# Reading a nanobody's interface with a sulfurtransferase

The starting design is a 119-residue nanobody that sits against a patch of helices and loops on a sulfurtransferase, using all three CDR loops and part of its framework. Every structure and effect described here comes from computer prediction rather than measurement.

Target sequence: MPSKTPLPSENAADPNYKAAPPLDKEGYLKNLSDWSPEAATWIAEKEGITLTDAHWEVIQLLRAFYNAFDHAPNNRVLVKYCAQNLGAERVSSAWLMQLFGGSPAKTAAKLAGLPRPTHCL

Starting nanobody: QLQLVESGGGLVQPGGSLRLSCEASGFIDGIEEIGWYRQAPGKQRELVAFIEIDGNTGYADSVKGRFTISRDNAKNTVYLQMNSLRPEDTAIYYCAALVDRRGTIRQYWGKGTPVTVSS

Co-folded model of the target and the binder:
């Protein structure tokens, strides 16, 4: 039973403590409904990413993509979907790698609170 | 126009198997992936499985190990092999394609094929 248990904060008495969101061992949010901008920021800090307006635009698009298609996009589809919605002059594979590193679809899905891109071998 | 036609649905006993087919015809250029969705009466549509143009696949947790998606490029057909069927697999099964049309991602749907797993 893959039920989601709310994270207990072991440091709840410390007003400056930020509790980790409930992540699986690969860094994906265990319960998609627990996503928030704060959770995205926490994950970004762990990944060494400072979120800019461009990051947030892509994150919002990934969440919209998931709502429309019920899965996270791969890199090919992500580039095309972002170009469609943000403008082809802004968006390239290189631009997404600049924002999210060498695995843009994987990293952006983590930040957007989406399940890992599914592979079944 | 891209057209998707599903076939292979029917009535089957629990524990049985069916193979669904989704044949793509017409303007088939630009397909990035083909997936199977299902919708039971009174329920939301859900993704069952998909196969990308490069052959990578994905499955819903509820069907992993029981369902297998595959493709025959010579026939422009995607299959969903459904084994160990359960009453909760009863639904209308839809084929859908994500397609790149001159830089725009679009989705096309088949009309659906009903699957009933008798209780």
């Amino acid at each position: 039973m893959p039920s989601k248990t709310p994270l207990p904060s072991e440091n709840a008495a410390d007003p400056n403590y930020k509790a980790a969101p409930p992540l699986d061992k690969e860094g994906y949010l265990k319960n998609l409904s627990d996503w928030s901008p704060e959770a995205a920021t926490w994950i970004a800090e762990k990944e060494g990413i400072t979120l800019t307006d461009a990051h947030w635009e892509v994150i919002q698009l990934l969440r919209a993509f998931y709502n429309a298609f019920d899965h996270a996009p791969n890199n090919r589809v992500l580039v095309k979907y972002c170009a469609q919605n943000l403008g082809a002059e802004r968006v390239s594979s290189a631009w997404l790698m600049q924002l999210f590193g060498g695995s843009p679809a994987k990293t952006a899905a983590k930040l957007a609170g989406l399940p890992r891109p599914t592979h079944c071998l | 126009q891209l057209q998707l036609v599903e076939s292979g649905g029917g009535l089957v006993q629990p524990g049985g198997s069916l193979r669904l087919s989704c044949e793509a015809s017409g303007f088939i250029d630009g397909i990035e992936e083909i997936g199977w969705y299902r919708q039971a009466p009174g329920k939301q549509r859900e993704l069952v499985a998909f196969i990308e143009i490069d052959g990578n696949t994905g499955y819903a947790d509820s069907v992993k190990g029981r369902f297998t998606i595959s493709r025959d490029n010579a026939k422009n057909t995607v299959y969903l092999q459904m084994n160990s069927l359960r009453p909760e697999d009863t639904a209308i099964y839809y084929c859908a394609a994500l397609v790149d049309r001159r830089g725009t991602i679009r989705q096309y749907w088949g009309k659906g094929t009903p699957v009933t797993v008798s209780s």

Residues are numbered sequentially along each chain, not by an antibody scheme. In CDR1, binder E32 forms salt bridges with target R76 and K80, and binder E33 hydrogen-bonds to target H71. In CDR2, binder F50 rests against that histidine, and binder E52 hydrogen-bonds to target N74. Framework residues Y37 and L47 cover the target's F69 to H71 stretch. CDR3 sets L98 and Q107 against target F69, and D100 and I105 against target K80.

Each variant is compared with the parent sequence, meaning the best design up to that point.

## The loops facing the target's helices

Is the E33N, I105N variant predicted to bind less or more avidly than the starting design?

Result: Far less avidly, by prediction. Asparagine shortens the side chain that reaches target H71, and it replaces the isoleucine lying against target K80 with a polar group. Either change could be costly, but the variant has no reliable pose to tell them apart. Neither is kept.

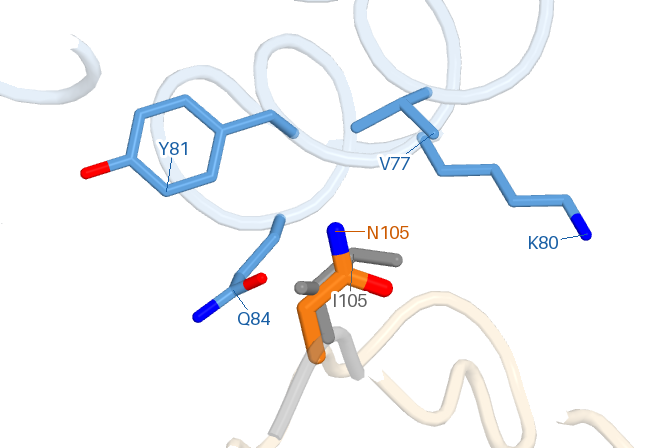
Binder I105N, overlaid on the parent's pose, with the old side chain gray, the new one orange, and target V77, K80, Y81 and Q84 blue. Only one of the repeated predictions is pictured each time, with dashes for its possible hydrogen bonds; the text counts only contacts that most of the models share.

Would you estimate that Y59L with D100E improves, impairs or maintains predicted binding?

Result: It likely impairs binding, as modelled. Binder Y59 has no consistent partner, whereas D100 forms a salt bridge with target K80. Glutamate keeps the charge but adds a carbon, which may misplace it. With the modelled pose uncertain, the leucine cannot be cleared either.

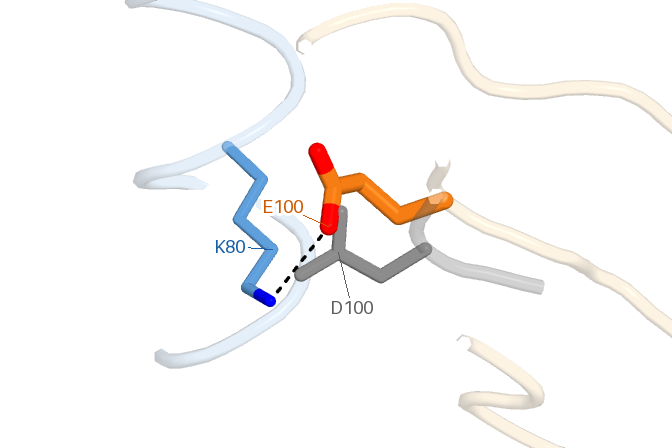
Binder D100E beside target K80.

What would you expect from applying E32D and Q107F to the binder?

Result: Expect much weaker binding. Aspartate may be too short to reach target R76 and K80 as binder E32 does, while phenylalanine removes a polar group beside target F69. No dependable pose emerges to confirm either idea.

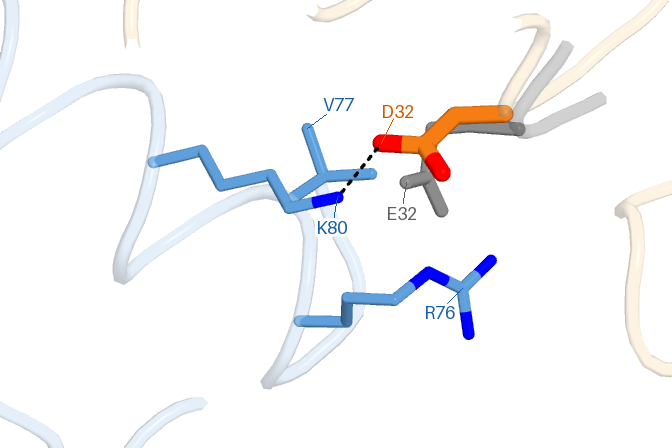
Binder E32D with target R76, V77 and K80.

## CDR2, the target's tail and the region around target F69

Should the Y59G variant be expected to bind worse than the parent sequence?

Result: No, it is predicted to bind better, and it becomes the parent sequence. The tyrosine has no steady contact to lose. Glycine only grazes target L121, and binder I69 now settles against that same leucine. Removing the ring may let the target's tail come closer in this setting.

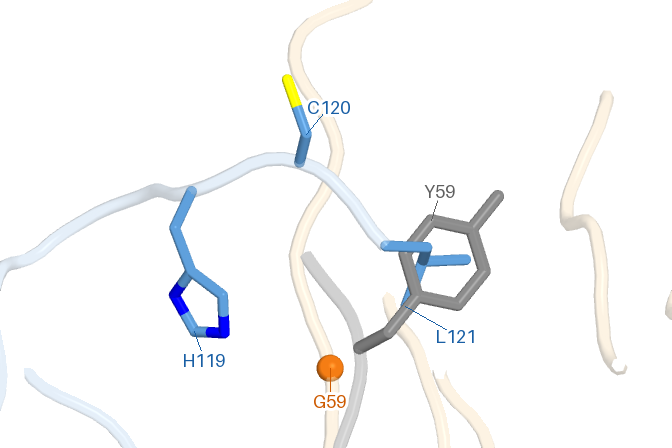
Binder Y59G near target H119, C120 and L121.

With G58N and Q107R added, is the nanobody expected to bind less or more avidly?

Result: More avidly, in the prediction, and both mutations carry forward. Binder R107 keeps the glutamine's contact with target F69, adds hydrogen bonds to the backbone of target A68 and F69, and forms a salt bridge with target D70. Arginine's long stem and charged tip suit an aromatic ring next to an acid. Elsewhere, binder E33 gains packing against target H71, and binder I105 against target F69. Binder N58 only skims the tail, so arginine is the likelier contributor, though it is not tested alone.

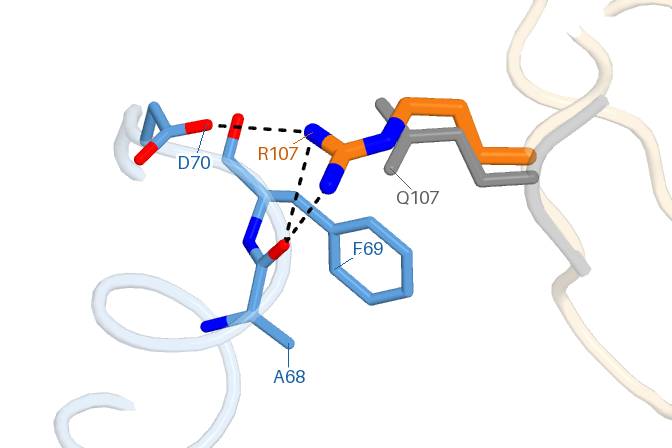
Binder Q107R with target A68, F69 and D70.

Does combining F50T with R107H improve, impair or maintain modelled binding?

Result: It is predicted to impair binding severely. Binder T50 loses the phenylalanine's contact with target H71. Binder H107 still touches target F69, but this shorter, mostly neutral side chain gives up the backbone hydrogen bonds and the salt bridge to target D70. Both losses plausibly matter.

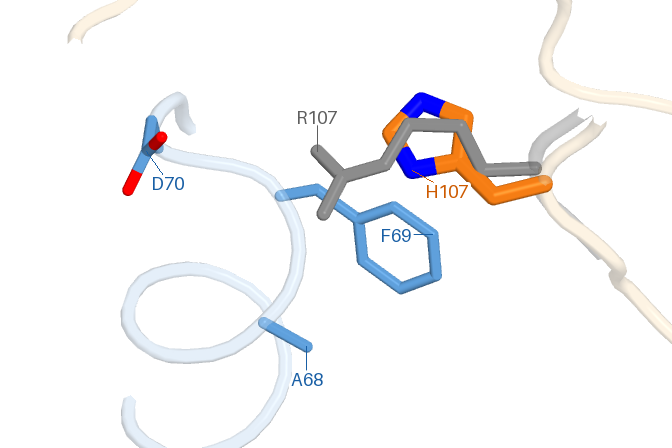
Binder R107H with target A68, F69 and D70.

What should happen if the binder takes on G59F and L98R?

Result: Expect far weaker binding. Binder L98 nestles against target F65 and F69, a greasy spot where arginine's charge would probably be hard to bury. G59F also puts a ring back near the target's tail. The pose is too uncertain to assign blame.

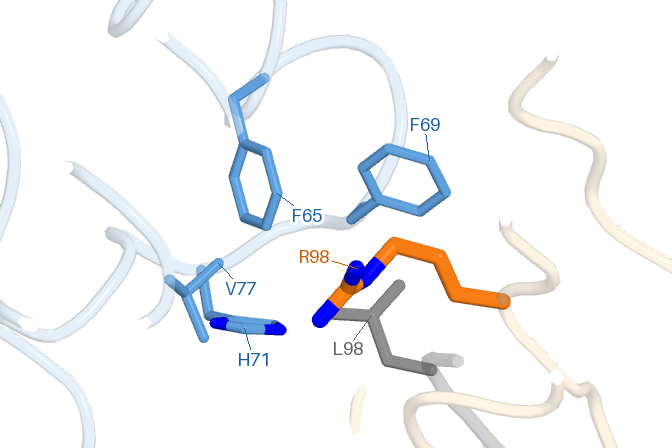
Binder L98R among target F65, F69, H71 and V77.

Would you expect a variant with G59I and L98Y to bind worse than the parent sequence?

Result: Yes, it is predicted to bind far worse, again without a trustworthy pose. Tyrosine may be too bulky or too polar for the leucine's place against target F65 and F69. Isoleucine also restricts the backbone more than binder G59 does, so the cause remains open.

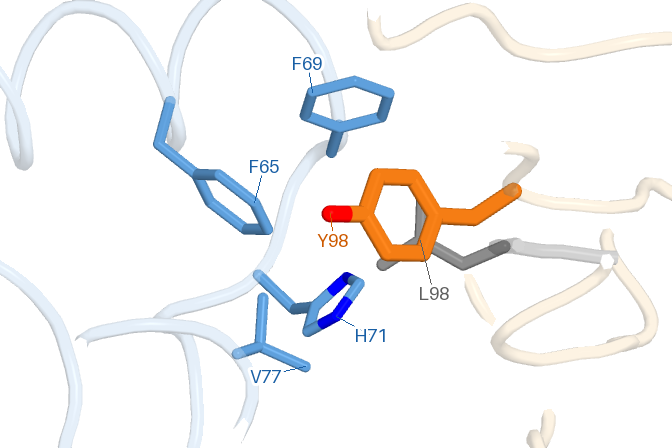
Binder L98Y among target F65, F69, H71 and V77.

Is the G59S, G103S variant predicted to hold the target less or more avidly?

Result: About equally avidly, as modelled, so the parent sequence stays. Like the glycines they replace, the serines make only glancing contact, binder S59 with target T118 and binder S103 with target Q84. Some packing disappears, including binder I69 against target L121, which suggests that this contact is dispensable.

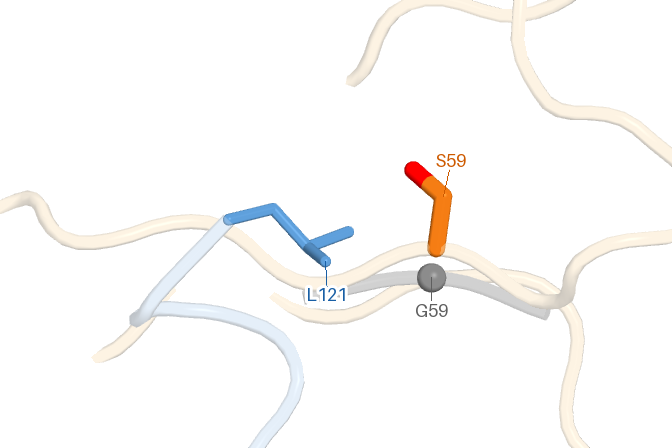
Binder G59S near target L121.

What is your estimate for F50L alone: is predicted binding improved, impaired or maintained?

Result: It is predicted to be roughly maintained, and the parent sequence keeps F50. Leucine leans on target H71 as phenylalanine does. The position therefore seems to need no aromatic ring, only a hydrophobic side chain with enough reach, which threonine appears to lack.

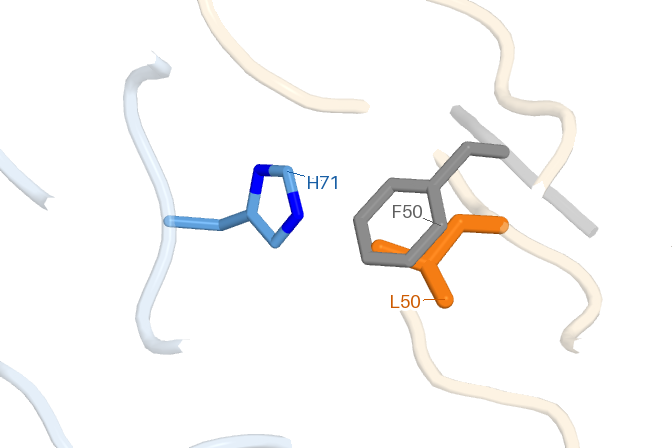
Binder F50L against target H71.

## Charged contacts and the rim of the interface

What would you expect of a binder carrying E32K and D100A?

Result: Expect much weaker binding. In the parent sequence both acids pair with target K80, and binder E32 also pairs with target R76. Reversing one charge and deleting the other probably turns attraction into repulsion, although no convincing pose is available to show it.

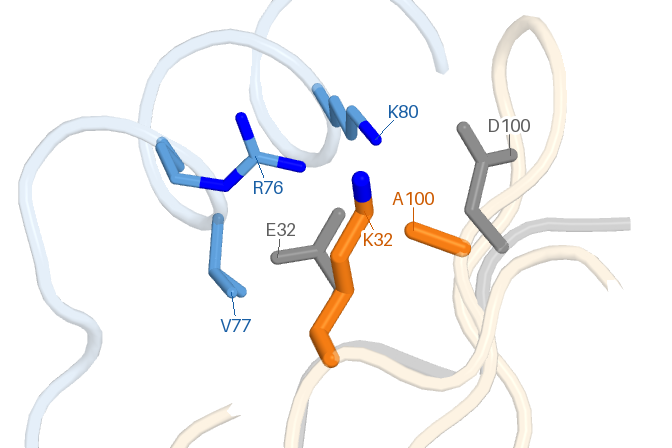
Binder E32K and D100A, overlaid on the parent's pose, with target R76, V77 and K80.

Should G59Y with T104K be expected to bind worse than the parent sequence?

Result: No, predicted binding is about the same, and the pair is not adopted. Binder K104 lies against target Q84 as the threonine does, while binder Y59 just brushes target T118 and C120. Tyrosine returns without obvious cost, so the earlier benefit of glycine may depend on the surrounding sequence, or the lysine may compensate. The contacts do not settle this.

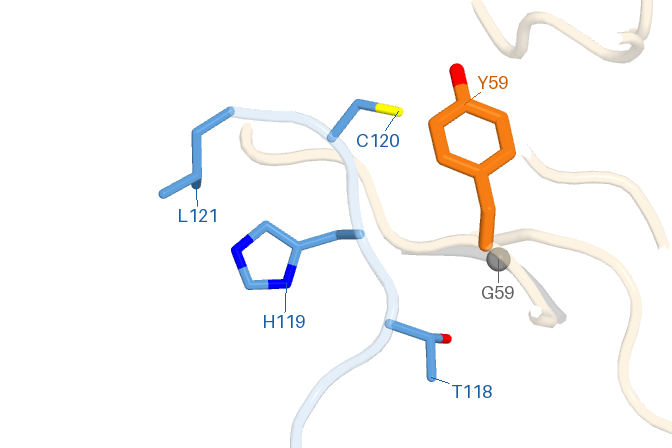
Binder G59Y near target T118, H119, C120 and L121.

Is T57L predicted to make the nanobody bind less or more avidly?

Result: Neither, as computed binding is roughly equal, and the parent sequence keeps T57. Both side chains make only faint contact with the target's tail around H119. The added hydrophobic surface apparently finds little to bury itself against.

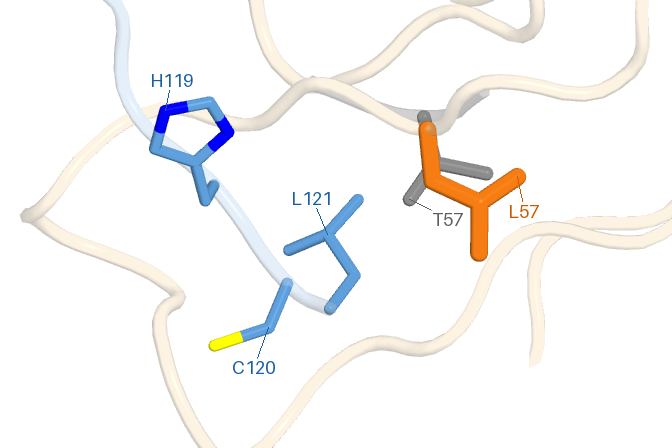
Binder T57L near target H119, C120 and L121.

Would D100F together with R102D improve, impair or maintain modelled binding?

Result: It is predicted to improve binding, and this variant becomes the parent sequence. Binder F100 gives up the salt bridge to target K80 but still lies against it, plausibly along the lysine's hydrocarbon stem. Binder position 102 has no stable partner before or after, though swapping a base for an acid could suit the positive patch at target R76 and K80 from a distance. The contacts alone do not explain the gain, and neither mutation can claim it.

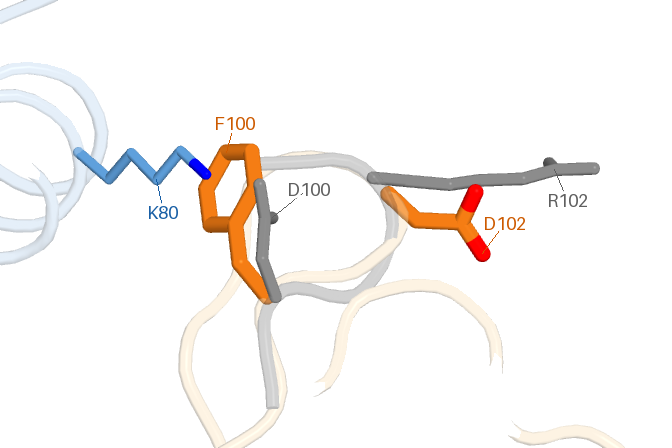
Binder D100F and R102D with target K80.

## The target surface from A68 to Q84

What would you expect when E33Y and R107K go into this parent sequence?

Result: Expect far weaker binding. Binder Y33 spreads over target H71, N74 and V77 and bonds to the backbone of target N74, but loses the glutamate's hydrogen bond to the histidine. Binder K107 retains contact with target A68 and F69 yet loses the salt bridge to target D70, and binder L47 slips off that aspartate too. Extra contact seems a poor substitute for these specific polar pairings.

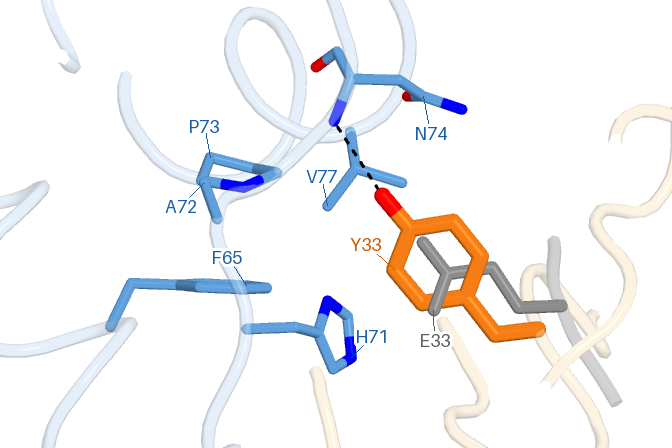
Binder E33Y with target F65, H71, A72, P73, N74 and V77.

Is the E52T, I105D variant expected to bind worse than the parent sequence?

Result: Yes, far worse by prediction. Binder I105 fits against target F69, K80 and Y81, where aspartate would put a charge on largely nonpolar surface. Threonine may also fall short of target N74, the hydrogen-bond partner of binder E52. Both readings rest on the parent's contacts, since the variant cannot be placed reliably.

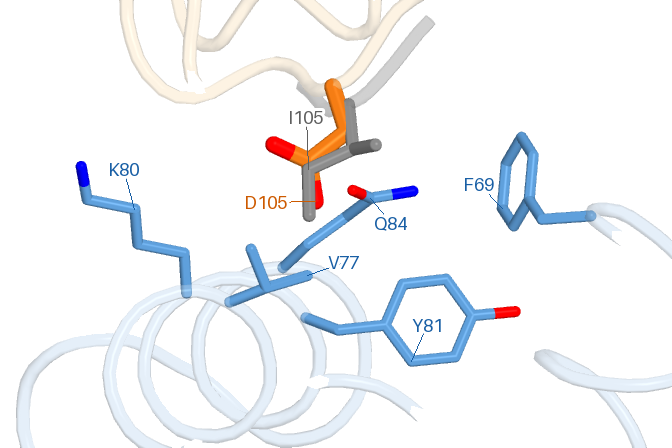
Binder I105D, overlaid on the parent's pose, with target F69, V77, K80, Y81 and Q84.

Is a nanobody with I105V and R107E predicted to bind less or more avidly?

Result: Much less avidly, as modelled. Binder V105 touches target Y81 and Q84 but no longer reaches target F69 or K80. Binder E107 stays against target F69, loses the arginine's hydrogen bond and salt bridge, and probably repels target D70. A backbone hydrogen bond between binder G59 and target T118 also goes, and new contacts elsewhere apparently do not compensate.

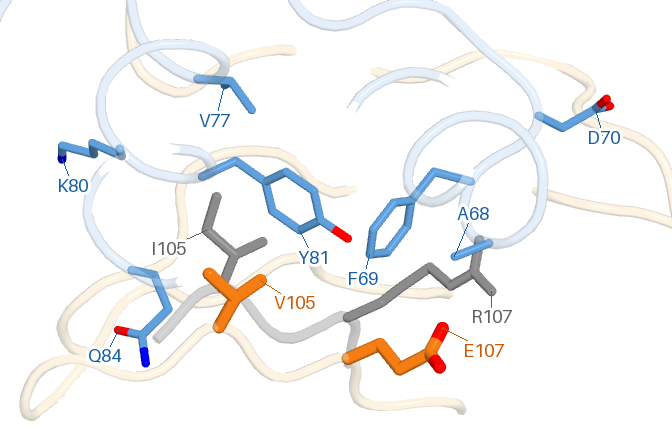
Binder I105V and R107E with target A68, F69, D70, V77, K80, Y81 and Q84.

Do you estimate that E32D with F100L improves, impairs or maintains predicted binding?

Result: It is expected to impair binding greatly, and no clear pose forms. Leucine offers target K80 less surface than phenylalanine, and aspartate may not span the gap to target R76 and K80. Both variants containing E32D fare very poorly, which hints that length matters here, though neither isolates it.

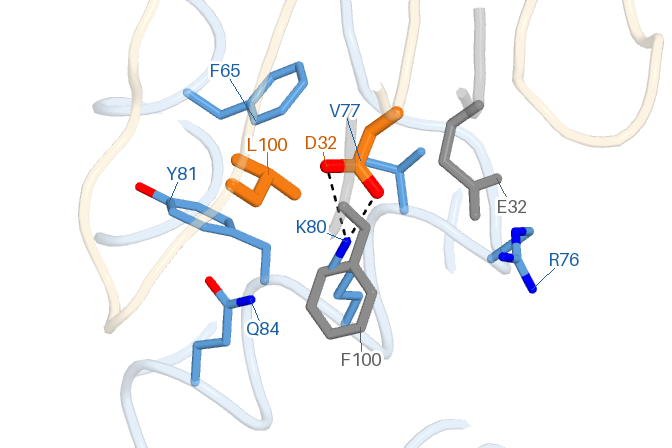
Binder E32D and F100L with target F65, R76, V77, K80, Y81 and Q84.

## The whole interface

The best design carries G58N, Y59G, D100F, R102D and Q107R. It is predicted to bind far better than the starting nanobody, and its interface is modelled with confidence.

Final nanobody: QLQLVESGGGLVQPGGSLRLSCEASGFIDGIEEIGWYRQAPGKQRELVAFIEIDGNTNGADSVKGRFTISRDNAKNTVYLQMNSLRPEDTAIYYCAALVFRDGTIRRYWGKGTPVTVSS

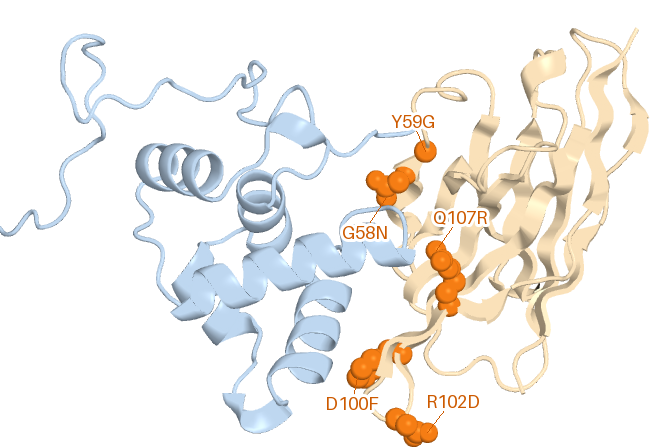
The final complex, with the target pale blue, the binder pale orange, and side chains that differ from the start shown as orange spheres.

What does this target want from a binder? The predictions favor long, well-matched polar side chains around a hydrophobic center. Binder E32 meets the basic pair of target R76 and K80, binder E33 and E52 hydrogen-bond to target H71 and N74, and binder R107 engages target A68, F69 and D70. Between them, the aliphatic binder residues L98 and I105 cover target F65, F69 and Y81.

At binder position 50, either phenylalanine or leucine serves against target H71, with framework Y37 and L47 close by. Binder F100 is favored against target K80 when accompanied by binder D102. The rim is more forgiving, with tolerated mutations at binder positions 57, 59, 103 and 104.

The predictions argue against shortening or reversing the acid at binder position 32, putting charged or polar groups at 98 or 105, and trading the arginine at 107 for histidine, glutamate or even lysine. These warnings all come from paired mutations, so each is an inference about its position.